# Variants of a nanobody against a Frankiaceae SWIM-type domain-containing protein

The target, a SWIM-type domain-containing protein from Frankiaceae: MDLSAAAASTTGVSEISTFCLRCGRRLTSPPSVSAGFGPGCTRHFRRTAPTLTGFTSQQLEDALELLELGGIVPLRGRRVWLTIGHRGATYRTAPTGQCTCAAGVHGKPCHHVAAVRLVVV

The starting nanobody, numbered sequentially along its chain: QVQLVESGGGMVQPGGSLRLSCAASGFTFETLYDSWVRRAPGKGPEWVSVISSDGSYTSYADSVEGRFTISRDNAKNTLYLQMNSLKPEDTALYYCARKVYLYYFYSLNYWGQGTQVTVSS

In silico complex, binder last:
């Protein structure tokens, strides 16, 4: 079983842990480990979401849900992120506004971009 | 394509029981742990329970500890939530989530569409 400070949680008799995708701090509580963000970063997302422009209220709520469910992970360089859609679809999403989801390929805003912007700010 | 399908929800009176199931398919990445998460009307996601991939570690939110039991059947690739002593505040859409190891220290949650549990008094 591979375990390191940067690695995923151990299985077996050990506690689970991971690192916050926004701030890099170690997470040890089961809800934070499940989400991939600590409570401070989660509060930051909720406080910051209304300040994002170019998204509907529904898109912002969907972005917050995506983050709280842990459906986001950075790719190398953090310029592109994998984001989860319904039915297990995976999209590539950039904070600059591009996304490979249906809305994104047509140049329209999507909640995946909103979620990535919340994490990177 | 990965898929998580929840079932077993329904209407029940306070004090009743339900057993939720989550069938997983199409996963090629190693599973770290599985979770149940719920969303009550008008509220964000709330973590309920987690189980490690080998079943050796479990944890529960305080609000459900002693009433709910998470389990898994690895031969059937299925996750379960036994819910006893249900209360009206347990009314929610229940999702299963699977966190998989990708690479380095990154992991990603997938989740299903959810199954509705309604506890009416």
């Amino acid at each position: 079983m591979d375990l390191s400070a940067a690695a995923a949680s151990t299985t077996g008799v050990s506690e689970i842990s991971t690192f916050c995708l926004r701030c890099g701090r170690r997470l040890t509580s089961p809800p934070s480990v499940s989400a991939g963000f600590g409570p401070g970063c989660t509060r930051h997302f909720r406080r910051t979401a209304p300040t994002l422009t170019g998204f509907t209220s529904q898109q912002l709520e969907d972005a917050l849900e995506l983050l709280e469910l842990g459906g986001i992970v950075p790719l190398r360089g953090r310029r592109v992120w994998l984001t989860i859609g319904h039915r297990g679809a995976t999209y590539r999403t950039a904070p600059t506004g591009q996304c490979t989801c249906a809305a994104g390929v047509h140049g329209k805003p999507c909640h995946h971009v909103a979620a990535v912007r919340l994490v990177v700010v | 394509q990965v898929q998580l399908v929840e079932s077993g929800g329904g209407m029940v009176q306070p004090g009743g029981s339900l057993r939720l199931s989550c069938a997983a398919s199409g996963f090629t990445f190693e599973t770290l742990y599985d979770s149940w998460v719920r969303r009550a009307p008008g509220k964000g996601p709330e973590w309920v329970s987690v189980i490690s991939s080998d079943g050796s570690y479990t944890s529960y939110a305080d609000s459900v500890e002693g009433r709910f039991t998470i389990s898994r059947d690895n031969a059937k690739n299925t996750l379960y939530l036994q819910m006893n002593s249900l209360k009206p505040e347990d009314t929610a859409l229940y999702y299963c989530a699977r966190k998989v190891y990708l690479y380095y220290f990154y992991s990603l949650n997938y989740w299903g569409q959810g199954t509705q549990v309604t506890v009416s008094s």

All structures and changes in binding described here are computed, and none is measured.

## V50F/S56V

Q: How do the CDR2 edits V50F/S56V affect the starting nanobody?

A: They are predicted to be neutral, so the parent sequence is kept. Phe50 rests against target Val13 and Pro30, where valine only grazed Pro30, and position 56 has no lasting contact either way. The added hydrophobic contact brings no evident net gain.

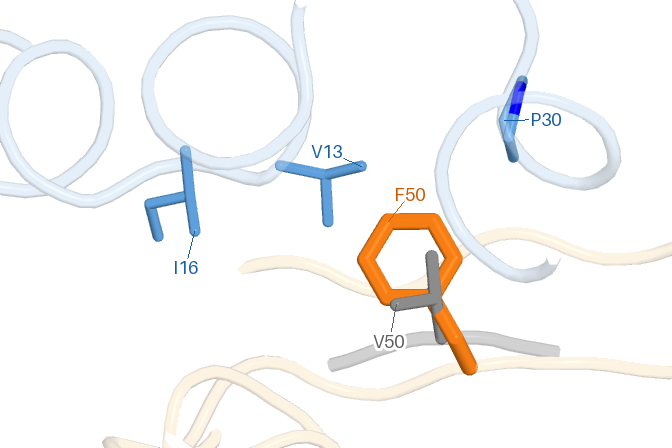
V50F beside target Val13, Ile16 and Pro30, with the old side chain gray, the new one orange and target residues blue. The close-ups each come from a single predicted structure, whose polar contacts are dashed; the description keeps to bonds found in a majority of the models.

## D54S/S56Y/Y106W

Q: What happens with D54S/S56Y in CDR2 plus Y106W in CDR3?

A: The mutant underperforms in silico and is set aside. Binder Tyr106 lay against target Leu21, Val73 and Pro74, while Asp54 and Ser56 had no stable partners. Tryptophan may be too bulky for that patch, but the mutant cannot be placed reliably and no edit is isolated.

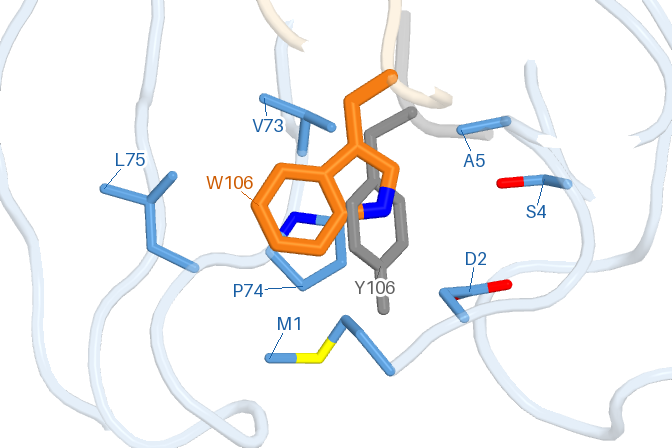
Y106W with target residues including Val73, Pro74 and Leu75.

## Y33N/S35N/D54Q

Q: How does a mutant with Y33N/S35N in CDR1 and D54Q in CDR2 fare?

A: It is expected to be a much stronger binder and becomes the parent sequence. Binder Tyr33 leaned on target Val33 and hydrogen-bonded to its backbone, whereas Asn33 bonds to the backbone of target Glu15. Asn35, like serine, only brushes target Ser34, and position 54 stays unengaged. These contacts do not explain so large a gain.

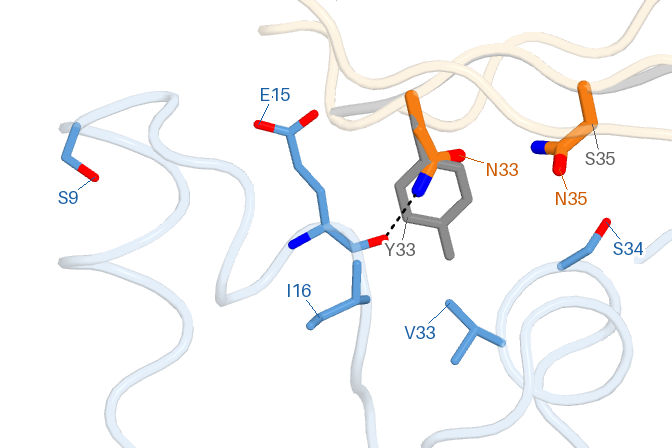
Y33N/S35N near target Glu15, Ile16, Val33 and Ser34.

## K99L

Q: What does the CDR3 edit K99L do alone?

A: It is predicted to be strongly deleterious and is not kept. Lys99 lay against target Ser34 and hydrogen-bonded to the target backbone at Val33 and Ser34. Leucine's side chain cannot make those bonds, which may be why no dependable pose emerges in this background.

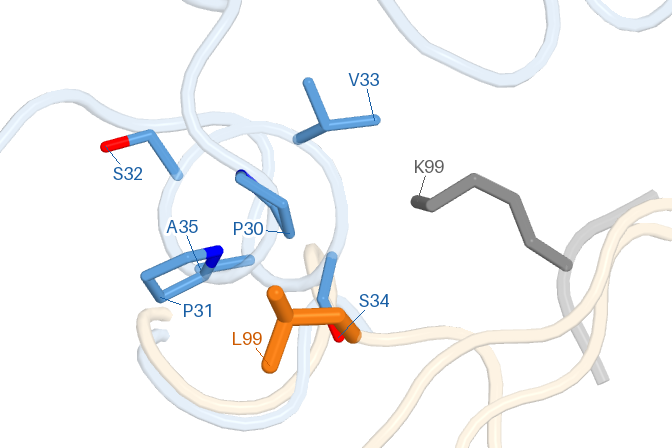
K99L laid onto the parent's pose, near target Pro30, Val33 and Ser34.

## S52E/Y103E/F105Y

Q: What follows from S52E in CDR2 with Y103E/F105Y in CDR3?

A: The set is computed to be highly unfavorable, and the parent sequence stands. In a shifted pose, Glu103 loses the tyrosine's hydrogen bond to the backbone of target Pro74, and Tyr105 leaves target Phe19. Ser52 was close to target Glu15, so Glu52, which finds no regular partner, may suffer charge repulsion.

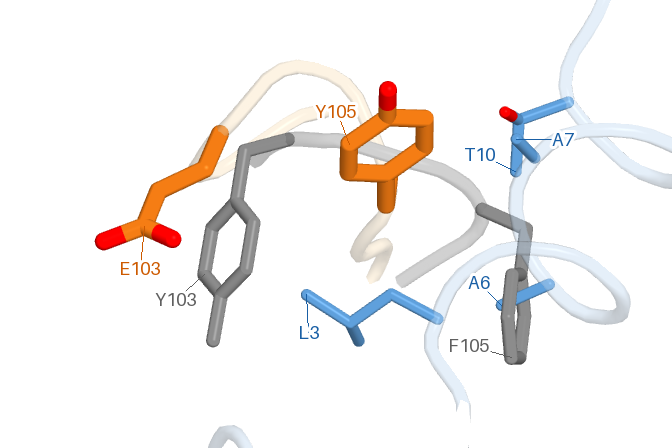
Y103E/F105Y with the old binder laid onto the new pose, near target Leu3, Ala6, Ala7 and Thr10.

## Y101W/Y103F/L108N

Q: How does CDR3 respond to Y101W/Y103F/L108N?

A: The edits are expected to reduce affinity sharply and are dropped. Binder Leu108 nestled among target Gly71, Ile72, Val73 and Ile84, a nonpolar surface that probably suits asparagine poorly. Phe103 lacks the hydroxyl that may supply the bond to target Pro74, while Tyr101 had no persistent contact. Without a trustworthy pose, the cause stays uncertain.

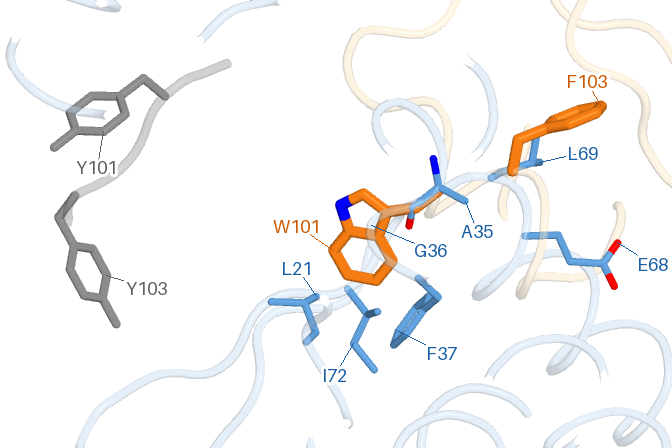
Y101W/Y103F laid onto the parent's pose, with target Leu21, Phe37, Leu69 and Ile72.

## Y101N/Y106R/N109F

Q: What is the effect of Y101N/Y106R/N109F, all in CDR3?

A: This mutant is expected to be a far weaker binder and is not carried forward. Arg106 puts a charge where tyrosine covered a hydrophobic patch. Phe109 removes an amide from a residue that hydrogen-bonded to the target backbone at Ser34 and Leu69. Either could matter, but the modelled complex is too uncertain to tell.

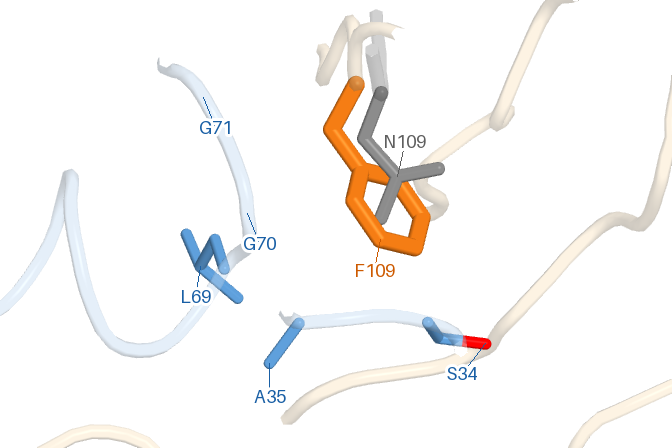
N109F beside target Ser34, Leu69 and Gly70.

## N35S

Q: What if N35S returns this CDR1 position to serine?

A: The reversal is predicted to be deleterious, so Asn35 stays. Both residues only skim target Ser34, though binder Tyr57 loses its contact with target Ile16 in the mutant. This lone edit suggests that Asn35 contributed to the earlier gain, for reasons its own contacts leave unclear.

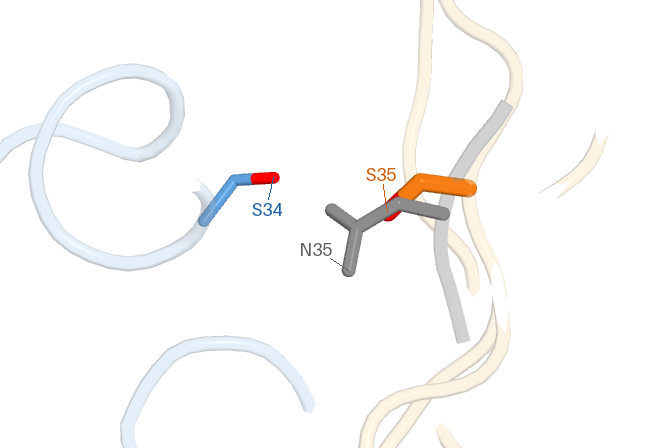
N35S next to target Ser34.

## K99L/Y106K

Q: How does the CDR3 pair K99L/Y106K compare with the parent sequence?

A: It underperforms by a wide margin in silico, has no reliable pose and is discarded. K99L was already costly alone, so the share due to Y106K is unknown. Lysine does seem a poor substitute for a ring against target Leu21, Val73 and Pro74.

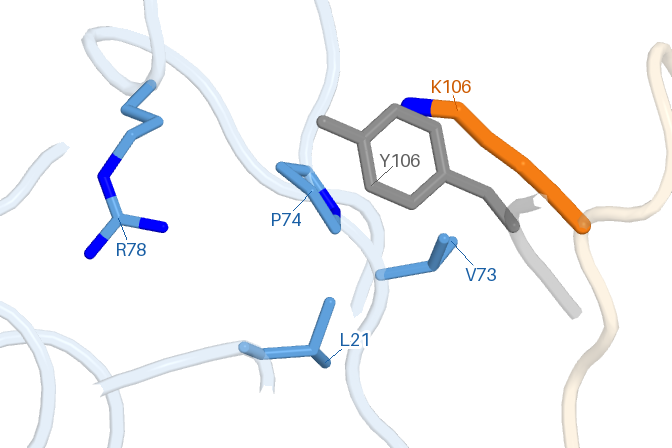
Y106K with target Leu21, Val73, Pro74 and Arg78.

## S53K/K99L/N109G

Q: What comes of S53K in CDR2 with K99L/N109G in CDR3?

A: The combination is computed to be very unfavorable, leaving the parent sequence in place. Ser53 had only a glancing contact with target Glu15, but Lys99 and Asn109 both hydrogen-bonded to the backbone of target Ser34. Removing their polar side chains may undo that anchorage, although the mutant's placement is unresolved.

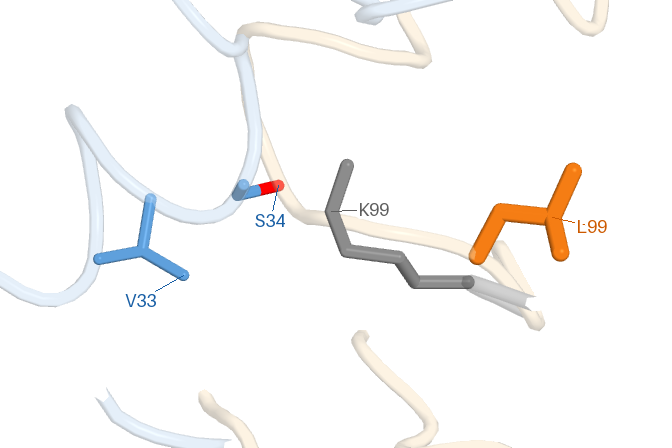
K99L laid onto the parent's pose, beside target Val33 and Ser34.

## Q54D/Y103E/F105Y

Q: How do the CDR3 edits Y103E/F105Y fare alongside Q54D in CDR2?

A: They are expected to reduce affinity greatly and are not retained. The pose moves, Glu103 lacks the bond to target Pro74, and Tyr105 trades target Phe19 for a faint contact with Thr18. Position 54 still has no steady partner. The same CDR3 pair has now accompanied large losses with different CDR2 edits, making it the likelier cause.

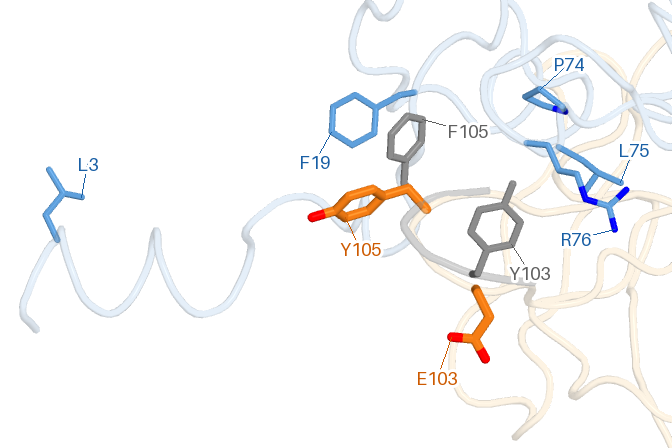
Y103E/F105Y near target Phe19, Pro74, Leu75 and Arg76.

## E30S/L32K

Q: What does E30S/L32K do in CDR1?

A: It is predicted to be severely deleterious, and the parent sequence is unchanged. Binder Glu30 scarcely reached target Thr10, while Leu32 sat against target Glu15. Lysine might seem a natural partner for that glutamate, but no credible pose supports a salt bridge. Leucine's nonpolar bulk may matter more.

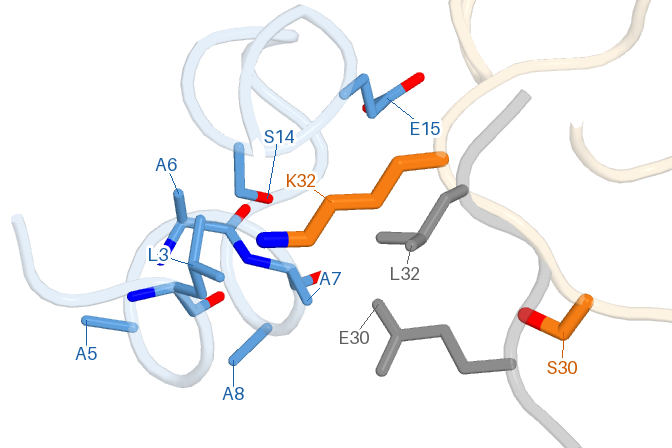
E30S/L32K laid onto the parent's pose, near target Ala7, Ser14 and Glu15.

## N33Y/K99L

Q: What happens when N33Y in CDR1 accompanies K99L in CDR3?

A: The pair outperforms in silico and gives the new parent sequence. In a shifted pose, binder Tyr33 contacts target Ile16 and Val33 and hydrogen-bonds to the backbone of Ile16 instead of Glu15. Leu99 gives up lysine's hydrogen bonds and settles against target Val33 and Ser34. Binder Asn35 now bonds to that serine, while Asn109 lets go of its backbone.

Every K99L mutant with Asn33 fared badly, so leucine appears to depend on Tyr33, perhaps because together they cover target Val33.

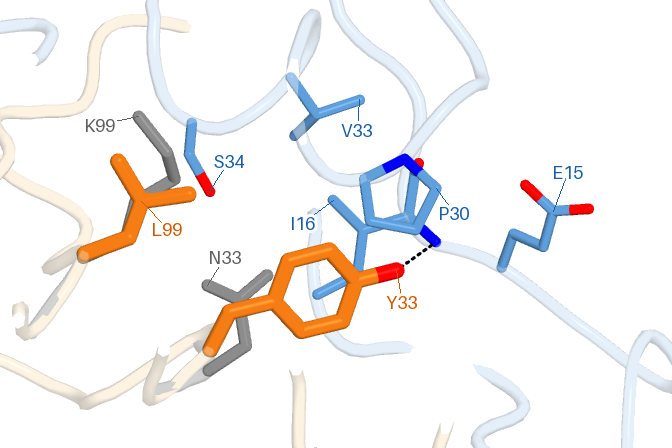
N33Y/K99L among target Glu15, Ile16, Val33 and Ser34.

## Y33I/S56L

Q: How does Y33I in CDR1 with S56L in CDR2 turn out?

A: The mutant is expected to be a much weaker binder and is rejected. Ile33 still meets target Ile16 but loses the backbone hydrogen bond and the contact with target Val33. The binder shifts, and its Leu99 parts from target Ser34. Position 56 loses only a marginal contact with target Ala7, so the missing tyrosine is the more plausible cause.

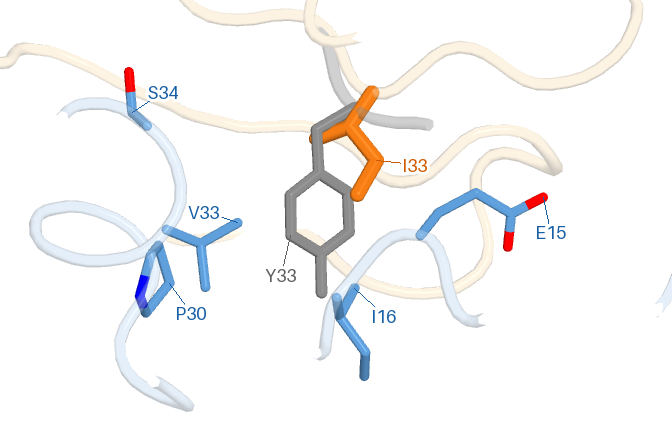
Y33I with target Ile16, Pro30, Val33 and Ser34.

## L32E/Y33L/F105Y

Q: What results from L32E/Y33L in CDR1 plus F105Y in CDR3?

A: The edits are computed to be strongly unfavorable, and none is kept. Glu32 loses leucine's contact with target Ile16, and Leu33 touches that residue without tyrosine's hydrogen bond. As the pose changes, position 105 drifts from target Thr18 toward Met1, and binder Tyr103 releases target Pro74 and Leu75. An aliphatic residue again seems inadequate at position 33, though it is not tested alone.

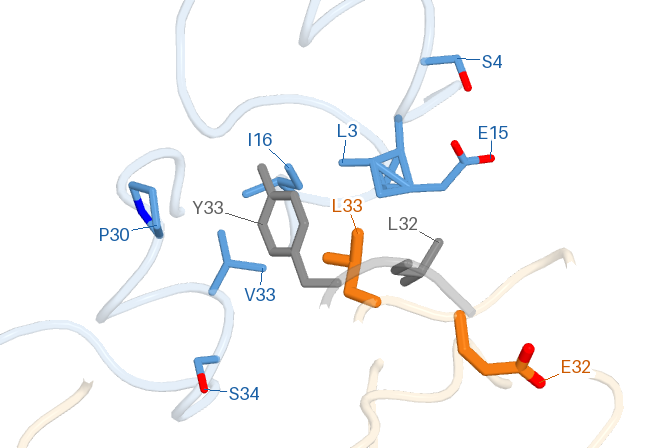
L32E/Y33L near target Glu15, Ile16 and Val33.

## Y57R/F105L/Y106L

Q: What is the effect of Y57R in CDR2 with F105L/Y106L in CDR3?

A: The mutant underperforms heavily in silico, so the parent sequence remains. Binder Tyr57 lay along target Glu15 and Pro30, Tyr106 covered target Leu21, Val73 and Pro74, and Phe105 just reached target Thr18. The broad aromatic surfaces are probably hard to replace, but there is no convincing pose to confirm it.

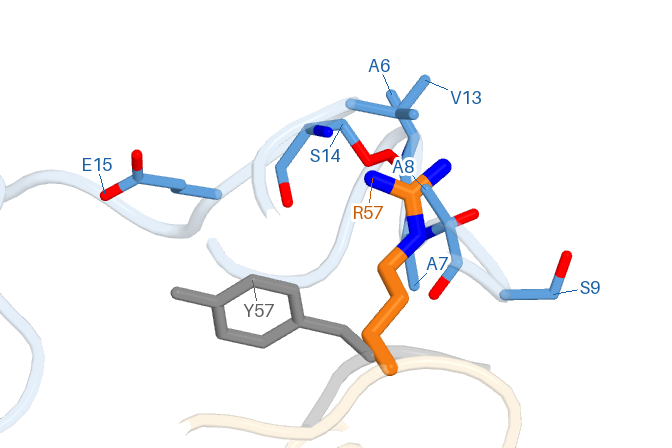
Y57R laid onto the parent's pose, near target Val13, Ser14 and Glu15.

## N109Q

Q: What does lengthening a CDR3 amide through N109Q do?

A: It is predicted to be beneficial and is adopted. Like asparagine, Gln109 hydrogen-bonds to the backbone of target Leu69 and lies against target Gly70, bonding to it main chain to main chain. The gains appear in the framework, where Val37 meets target Leu69 and Tyr95 hydrogen-bonds to target Glu65. The extra methylene may let that face seat better.

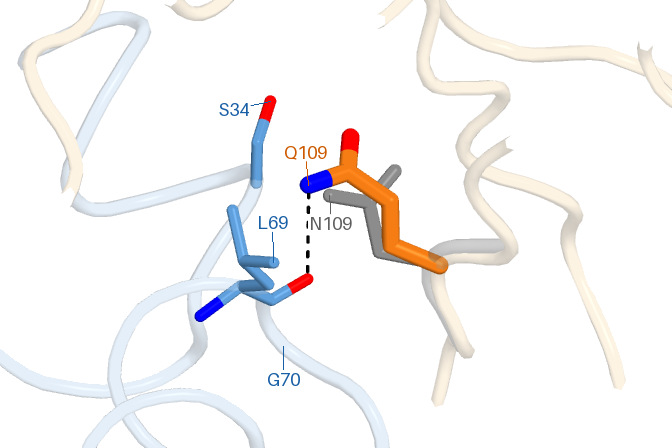
N109Q beside target Ser34, Leu69 and Gly70.

## The final design: S35N/D54Q/K99L/N109Q

The best design of the series, expected to be a far stronger binder than the start, is: QVQLVESGGGMVQPGGSLRLSCAASGFTFETLYDNWVRRAPGKGPEWVSVISSQGSYTSYADSVEGRFTISRDNAKNTLYLQMNSLKPEDTALYYCARLVYLYYFYSLQYWGQGTQVTVSS

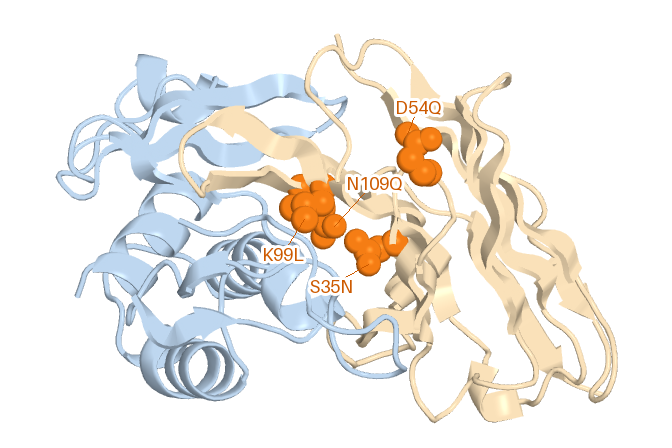
The whole final complex, with the target pale blue, the binder pale orange and side chains that differ from the start as orange spheres.

## What this target wants from a binder

The predictions favor a hydrophobic, aromatic CDR3 against the target's strands. In the confidently modelled final complex, Tyr106 and Leu108 cover the patch around target Val73, Phe105 meets target Phe19, and Tyr103 bonds to the backbone of target Pro74. At binder position 109, glutamine is preferred to asparagine.

Around target Ile16, Val33 and Ser34, the favored arrangement is nonpolar Leu32, an amide at position 35, and Tyr33 paired with Leu99. Binder Tyr57 adds a ring against target Glu15 and Pro30.

The framework also carries the interface, although these positions are never varied. Val37, Pro45, Tyr95 and Trp111 surround target Leu69, Arg39 forms a salt bridge with target Glu65, and Trp47 covers target Pro30 and Pro31.

The predictions disfavor Leu99 alongside Asn33. They also disfavor mutants with a charge at binder position 32, 57, 103 or 106, an aliphatic residue at 33, or asparagine at 108, though these cautions rest on combined edits.